Scientist: The target is an NfeD-like C-terminal domain-containing protein from Actinomycetes, possibly just one domain of it, and the binder is a nanobody.

Target sequence: MARDASAVGRVGELVHPTRGADGPGEVKVRIRGASEIYLAWSEEPLPAGTAVLVVESRGARTVDVVPWSSPLPD

Starting nanobody: QLQLVESGGGLVQPGGSLRLSCAASGFTFSSFSMAWVRQPHGKGLEYIATILSGGNKTYYSDSVKGRFTISRDNAKNTLYLQMNSLKPEDTAMYYCARNATYSTGTMSYKGQGTQVTVSS

Predicted complex (target, then binder):
């Protein structure tokens, strides 16, 4: 797959907090049974442990996230 | 009672357009980011688009970027999806969803869905 967009549309958990515009955190996302870690930017600061939805990839293992507490409905 | 009610689906020819609506009630709509997702028959959910609570930041999956536009009217508690240049691959049940916050007790919700069928 071109530039693994597999993370976009998936829910993950922050393992390091985000600082809004001041800096990224880190999100852990399950992809095909494996955990992958991306740098994560969000509009507002979010603490570690926050469940988030990956909404866009910036490339270079960097994504944008928003708070999201569960997988999208089955 | 929190409710999301999707509407505006239908049968349309390839290349056509539809506008989906999602009427929200039972929560402070303007305080939440909202999303559209879809489920093709017999397949899992696919993320489509997100709009942040203020309405000025939007995100799209690569599959719809340039063709679909998410918007919201916070005064009317309504979320929209304008779908242009529709393809047979866009055939799915479409759901709106409220994203969660990080505060205690948050949860994601979706409505009942509205069917979009793109066929010659």
């Amino acid at each position: 797959m071109a530039r693994d967009a597999s993370a976009v549309g998936r829910v993950g958990e922050l393992v390091h907090p985000t600082r809004g515009a001041d800096g990224p955190g880190e999100v852990k996302v399950r992809i095909r049974g494996a955990s992958e870690i991306y740098l994560a930017w969000s509009e507002e600061p979010l603490p570690a442990g926050t469940a988030v939805l990956v909404v866009e990839s910036r490339g270079a293992r960097t994504v944008d996230v928003v708070p999201w507490s569960s997988p999208l409905p089955d | 009672q929190l409710q999301l009610v999707e509407s505006g689906g239908g049968l349309v020819q390839p290349g056509g357009s539809l506008r989906l609506s999602c009427a929200a009630s039972g929560f402070t709509f303007s305080s939440f980011s909202m999303a559209w997702v879809r489920q093709p028959h017999g397949k899992g959910l696919e993320y489509i688009a997100t709009i942040l609570s203020g309405g000025n930041k939007t995100y799209y999956s690569d599959s719809v970027k340039g063709r679909f536009t998410i918007s919201r009217d916070n005064a009317k508690n309504t979320l929209y999806l304008q779908m242009n240049s529709l393809k047979p691959e866009d055939t799915a049940m479409y759901y709106c969803a409220r994203n969660a916050t990080y505060s205690t007790g948050t949860m994601s919700y979706k409505g009942q869905g509205t069917q979009v069928t793109v066929s010659s």

With each chain numbered sequentially, rather than by an antibody scheme, where is the site?

Colleague: It covers target strands that include L53, V55, E56, D64, V66 and P67, along with loop residues from E43 to P47 and from W68 to P73. Every structure and binding effect we discuss is a computed prediction, not a measurement.

Scientist: Call the best design so far the template, with each variant made from it. The binder's Y102 rests against target L46 and P47. What does Y102H do?

Colleague: The modelled interaction stays about the same, so the template stands. Histidine finds no steady partner, the pose shifts, and binder L45 loses target P73. The contacts don't explain why those losses cost so little.

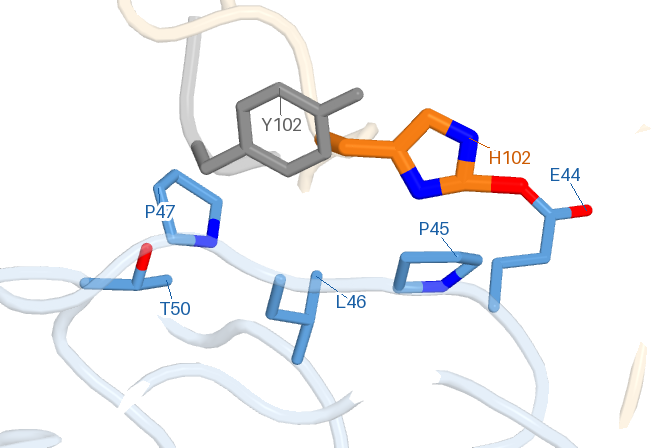
Y102H near target L46 and P47, with the old side chain gray, the new one orange and target residues blue. Throughout, dashed lines are the polar contacts of just the one model drawn; the text counts only contacts that most of the models share.

Scientist: And Y102P, which replaces that same ring with proline?

Colleague: Predicted binding is essentially unchanged, and tyrosine stays. Proline meets target P67 instead, while binder V37 and L45 lose target L72 and P73. The starting design apparently doesn't depend on an aromatic ring here.

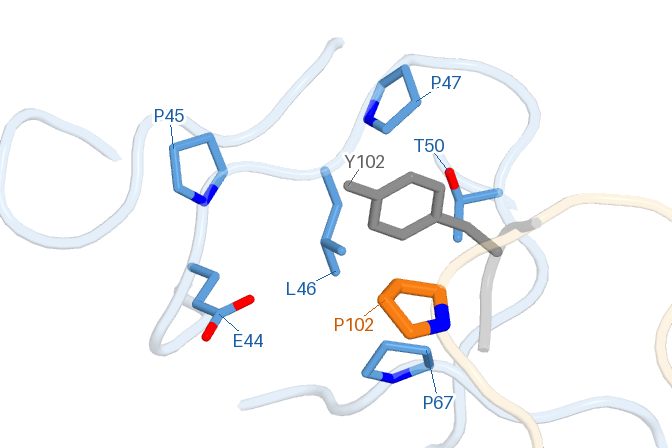
Y102P with target L46, P47 and P67.

Scientist: Binder T50 lies against target V55. How does T50I fare?

Colleague: It is predicted to improve binding and becomes the template. Isoleucine only brushes target L53, V55, V66 and W68. Elsewhere, binder Y47 gains a hydrogen bond to the backbone of target V55 and binder M107 meets target S69, though binder A97 loses target W68. Trading a hydroxyl for hydrocarbon probably suits this nonpolar patch and may help neighbouring residues settle.

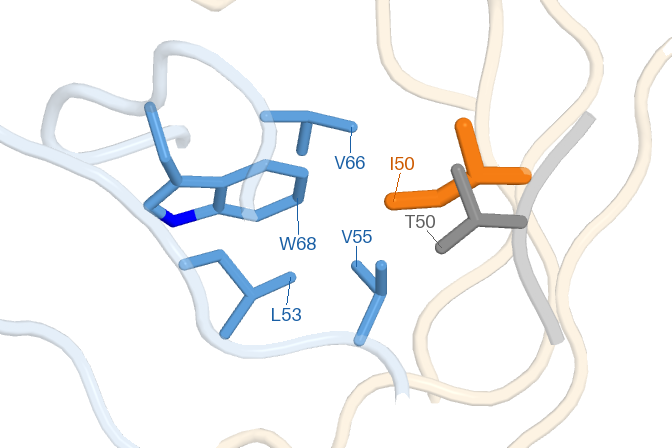
T50I among target L53, V55, V66 and W68.

Scientist: On that template, what about Y102F, removing the hydroxyl from the ring beside target L46 and P47?

Colleague: The modelled interaction gets weaker, so tyrosine is kept. Phenylalanine just grazes target P45, L46 and P47, and binder M107 loses target S69. The hydroxyl may help seat the ring in this template, but it can't be a general requirement, since the starting design tolerates histidine and proline.

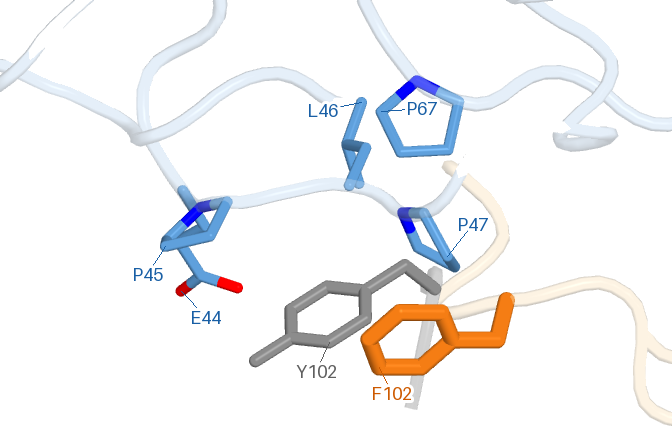
Y102F beside target P45, L46 and P47.

Scientist: Binder A35 touches target W68, and binder Y59 lies across target V55 and E56. What happens with A35E and Y59N together?

Colleague: The pair is predicted to impair binding severely and is dropped. No reliable placement emerges, so there are no new contacts to read. A charge beside the target's tryptophan could be costly, as could losing the tyrosine ring, but this variant can't separate them.

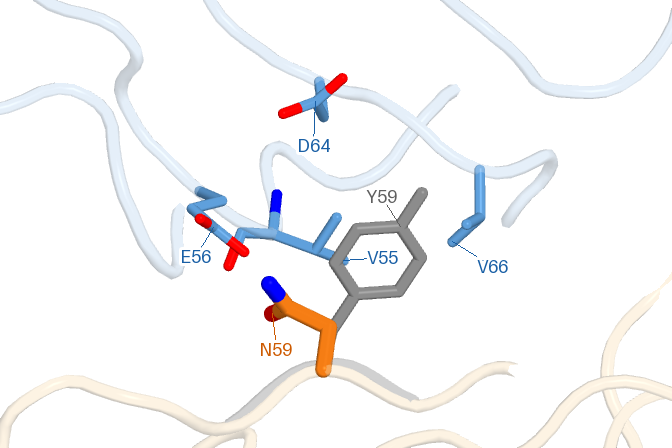
Y59N, laid onto the template's pose, near target V55, E56 and D64.

Scientist: Take Y59I with S108L. Besides that tyrosine, it replaces a binder serine that hydrogen-bonds to target S69.

Colleague: Here the modelled interaction gets far weaker, and the nanobody's position is uncertain. Neither substitution is kept. Isoleucine lacks tyrosine's flat face and leucine's side chain can't form hydrogen bonds, so either might be responsible.

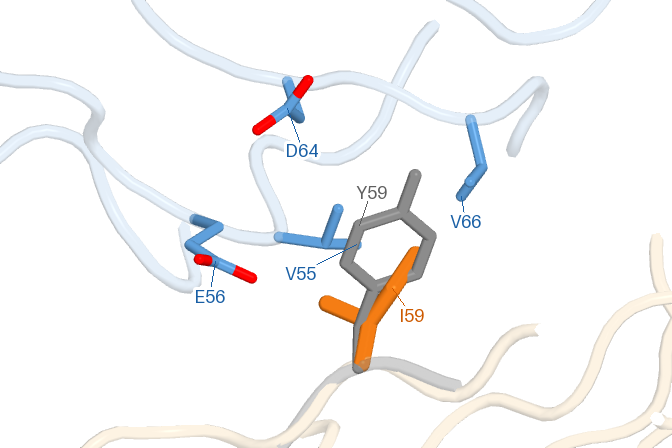
Y59I, laid onto the template's pose, beside target V55, E56 and D64.

Scientist: Suppose those positions, facing target V55, E56 and S69, get Y59R and S108G instead?

Colleague: Predicted binding falls sharply, with no trustworthy pose, and the template stays. Arginine might look suited to the acidic target residues nearby, and glycine can still make backbone hydrogen bonds. However, both add flexibility, and both remove a side chain that contacts the target.

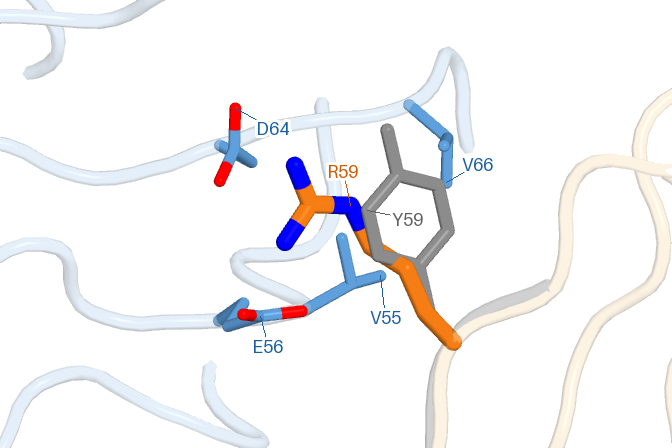
Y59R, laid onto the template's pose, with target V55, E56 and D64.

Scientist: Binder N99 sits against target W68. What does N99L change?

Colleague: Very little in predicted binding, so asparagine remains. Leucine keeps target W68 and also reaches target V66. An added nonpolar contact doesn't automatically make a better design.

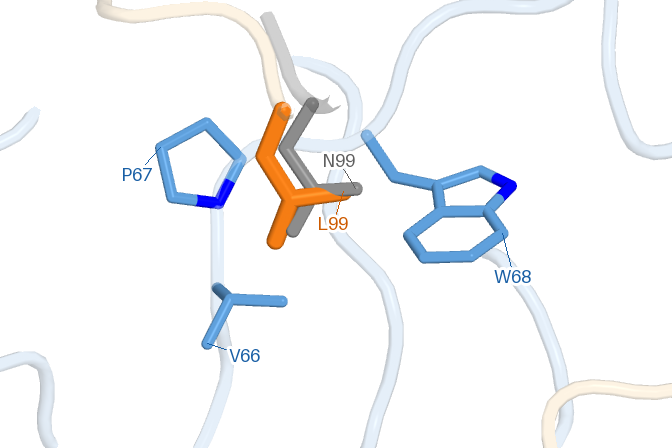
N99L near target V66, P67 and W68.

Scientist: What about Y59R alone, replacing the ring over target V55 and E56 while binder S108 stays?

Colleague: The modelled interaction gets much weaker, and the variant is set aside without a dependable pose. This substitution is therefore enough for a large predicted loss without S108G. A possible charge pairing seems no replacement for the ring.

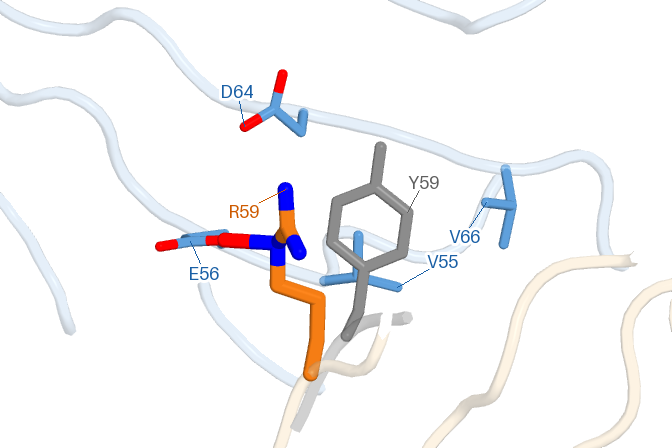
Y59R close to target V55, E56, D64 and V66.

Scientist: And Y59L, putting an uncharged, nonpolar side chain by those same target residues?

Colleague: It too is predicted to impair binding greatly, leaving the placement unresolved, and tyrosine stays. Hydrophobicity alone evidently isn't enough. My inference is that tyrosine's broad ring and polar tip suit a surface where valine adjoins acidic residues, which fits all the replacements here.

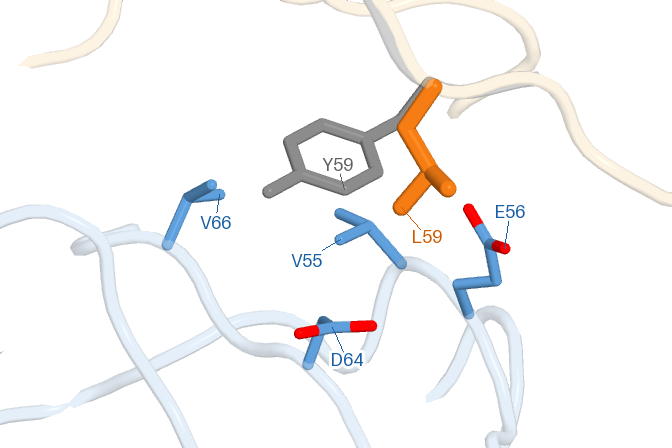
Y59L, laid onto the template's pose, near target V55 and E56.

Scientist: Binder A35 meets target W68 with just a methyl group. How does A35W do?

Colleague: Computed binding is far weaker, so alanine is retained. The complex has no convincing arrangement. Two tryptophans can stack when there is room, but the small alanine probably provides the very space that the target's ring occupies.

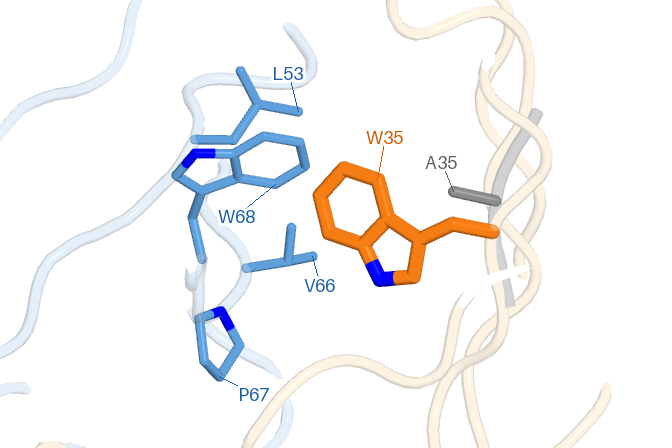
A35W with target L53, V66, P67 and W68.

Scientist: Binder S103 has no steady target contact, while binder S108 hydrogen-bonds to target S69. What comes of S103K with S108N?

Colleague: The modelled interaction gets stronger, and both enter the template. Lysine only skims target E44. Asparagine keeps the backbone hydrogen bond to target S69, bonds to that residue's side chain and to the backbone of target S69 and S70, and rests against target W68 and S70. Its amide can both donate and accept hydrogen bonds, which plausibly suits this loop. Lysine may add some charge attraction, though, and neither substitution is tested alone.

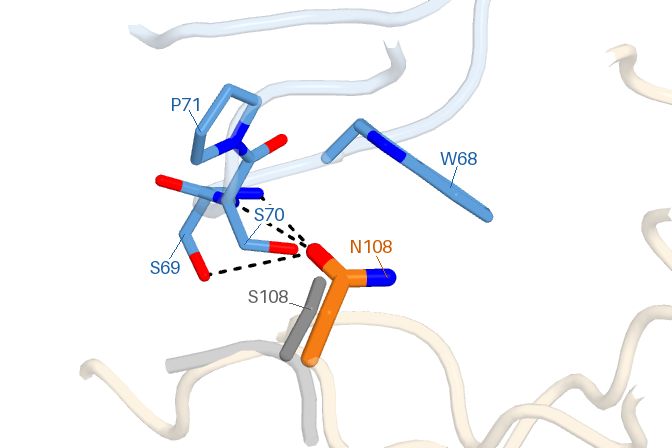
S108N alongside target W68, S69 and S70.

Scientist: Binder L52 leans on target E43. What is the result of L52W?

Colleague: A large drop in predicted binding, so leucine stays. The nanobody can't be placed with confidence. Tryptophan may be too bulky beside that target loop, but there are no contacts to confirm it.

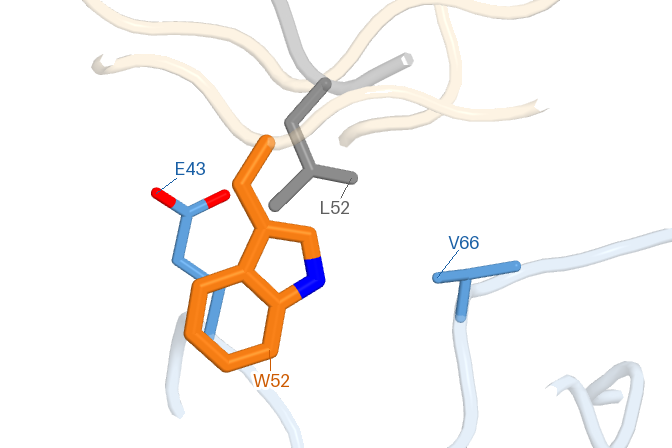
L52W near target E43 and V66.

Scientist: How does A35W, at the alanine facing target W68, fare now that the template carries K103 and N108?

Colleague: Again the modelled interaction gets far weaker, no credible pose appears, and alanine is kept. The same result in both backgrounds supports the idea that space here is tight.

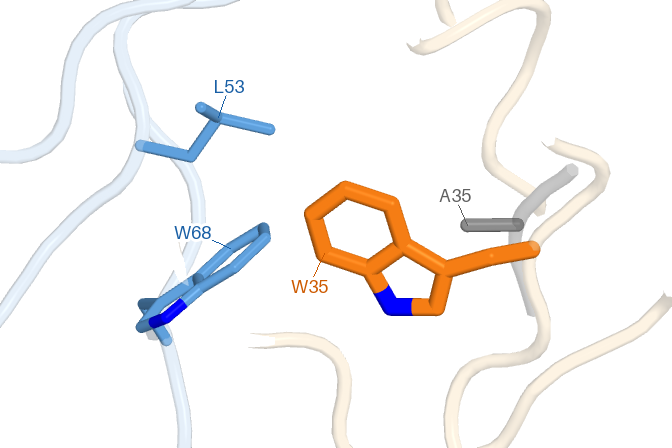
A35W beside target L53 and W68.

Scientist: Binder T101 makes only glancing contact with target P67. What about T101N?

Colleague: Predicted binding holds about level, and the template is unchanged. Asparagine has no lasting contact with the target, which suggests that threonine's light touch contributes little.

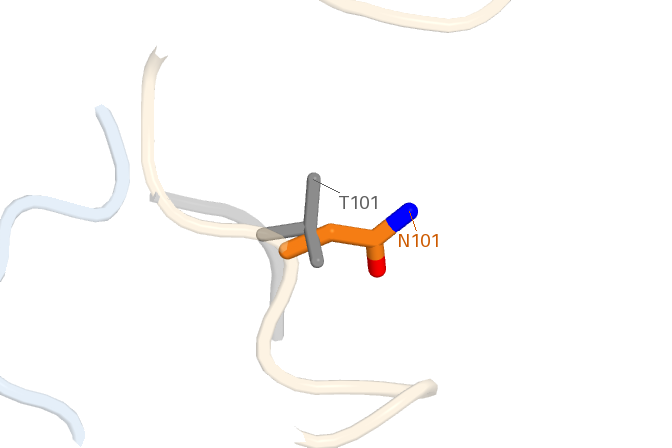
T101N, with no target residue close enough to be drawn.

Scientist: Binder S33 has no regular partner on the target. What does S33Y do?

Colleague: This substitution is predicted to improve binding and is carried forward. Tyrosine lies against target V66 and P67, and binder I50 now makes firmer contact with target V66. The ring probably spans a gap that serine can't, extending the nonpolar contact area.

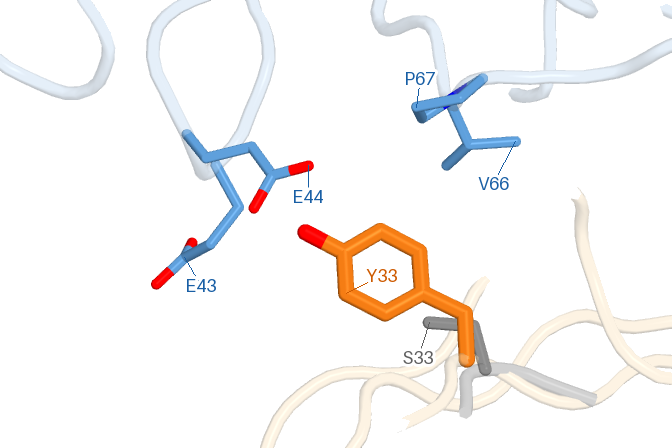
S33Y with target E43, E44, V66 and P67.

Scientist: Consider N99F with Y102I. The binder's asparagine touches target W68, and its tyrosine touches target L46 and P47.

Colleague: Together they make the modelled interaction much weaker, and neither is adopted. Phenylalanine contacts target V66 and W68, but isoleucine has no stable partner. Binder Y33, L45 and I50 also lose target P67, P73 and V66, respectively. The new ring might crowd its neighbours, or losing the tyrosine might release one edge of the interface; the pair leaves that open.

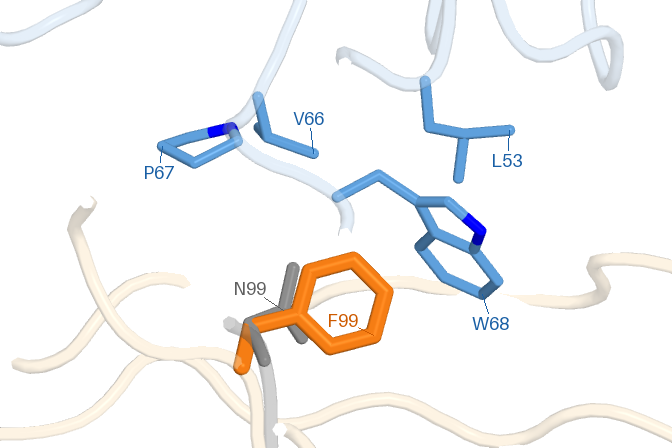
N99F among target L53, V66, P67 and W68.

Scientist: And T101S, trimming the threonine that brushes target P67?

Colleague: It makes no appreciable difference to predicted binding, so threonine remains. Serine has no steady target contact, and binder L45 loses target P73. As with asparagine, this position seems to tolerate another small polar residue.

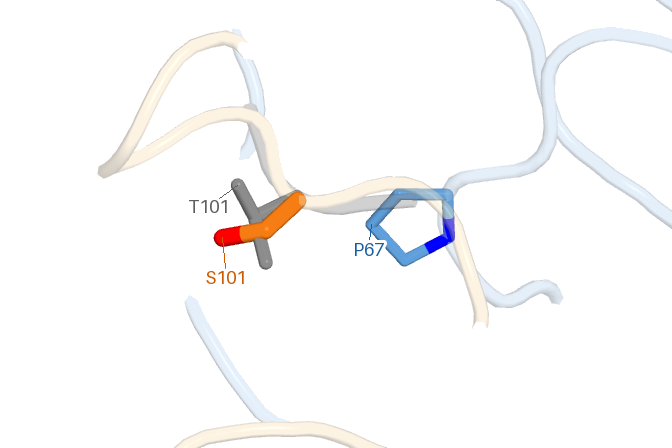
T101S near target P67.

Scientist: Which design is best overall?

Colleague: The one carrying S33Y, T50I, S103K and S108N. Its predicted binding is far better than the starting design's, and its interface is modelled with confidence.

Its sequence is: QLQLVESGGGLVQPGGSLRLSCAASGFTFSSFYMAWVRQPHGKGLEYIAIILSGGNKTYYSDSVKGRFTISRDNAKNTLYLQMNSLKPEDTAMYYCARNATYKTGTMNYKGQGTQVTVSS

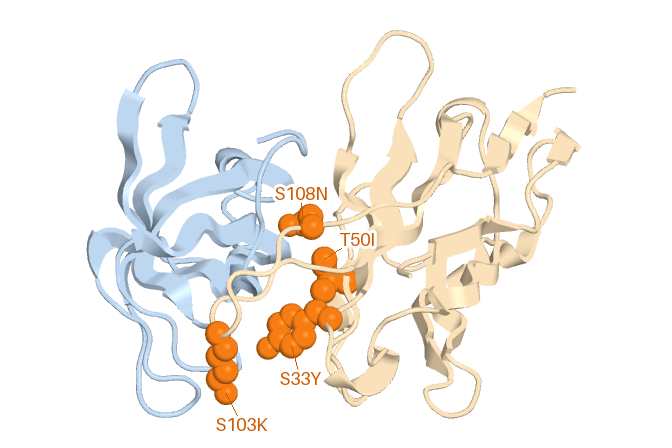
The whole final complex, with the target pale blue, the binder pale orange and the side chains that differ from the start as orange spheres.

Scientist: So what does this target want from a binder?

Colleague: The predictions favor nonpolar and aromatic cover for the target's strands: binder Y33 on V66 and P67, binder I50 on V66 and neighbouring W68, and binder Y47 on G9, L53 and V55. They especially favor tyrosine at binder position 59, over target V55, E56 and D64. Target W68 is surrounded by binder residues including A35, V37, N99 and A100, and position 35 appears to need a small side chain.

At the loops, they favor binder L52 by target E43, binder Y102 by target L46 and P47, and a hydrogen-bonding binder N108 at target S69, whose benefit is seen only together with binder K103. Binder position 101 accepts small polar residues, and 99 accepts leucine.

They argue against tryptophan at binder positions 35 and 52, arginine or leucine at 59, and phenylalanine at 102. The paired substitutions that remove Y59, and N99F with Y102I, are also best avoided. Added bulk seems to help where it fills a gap without displacing the contacts around it.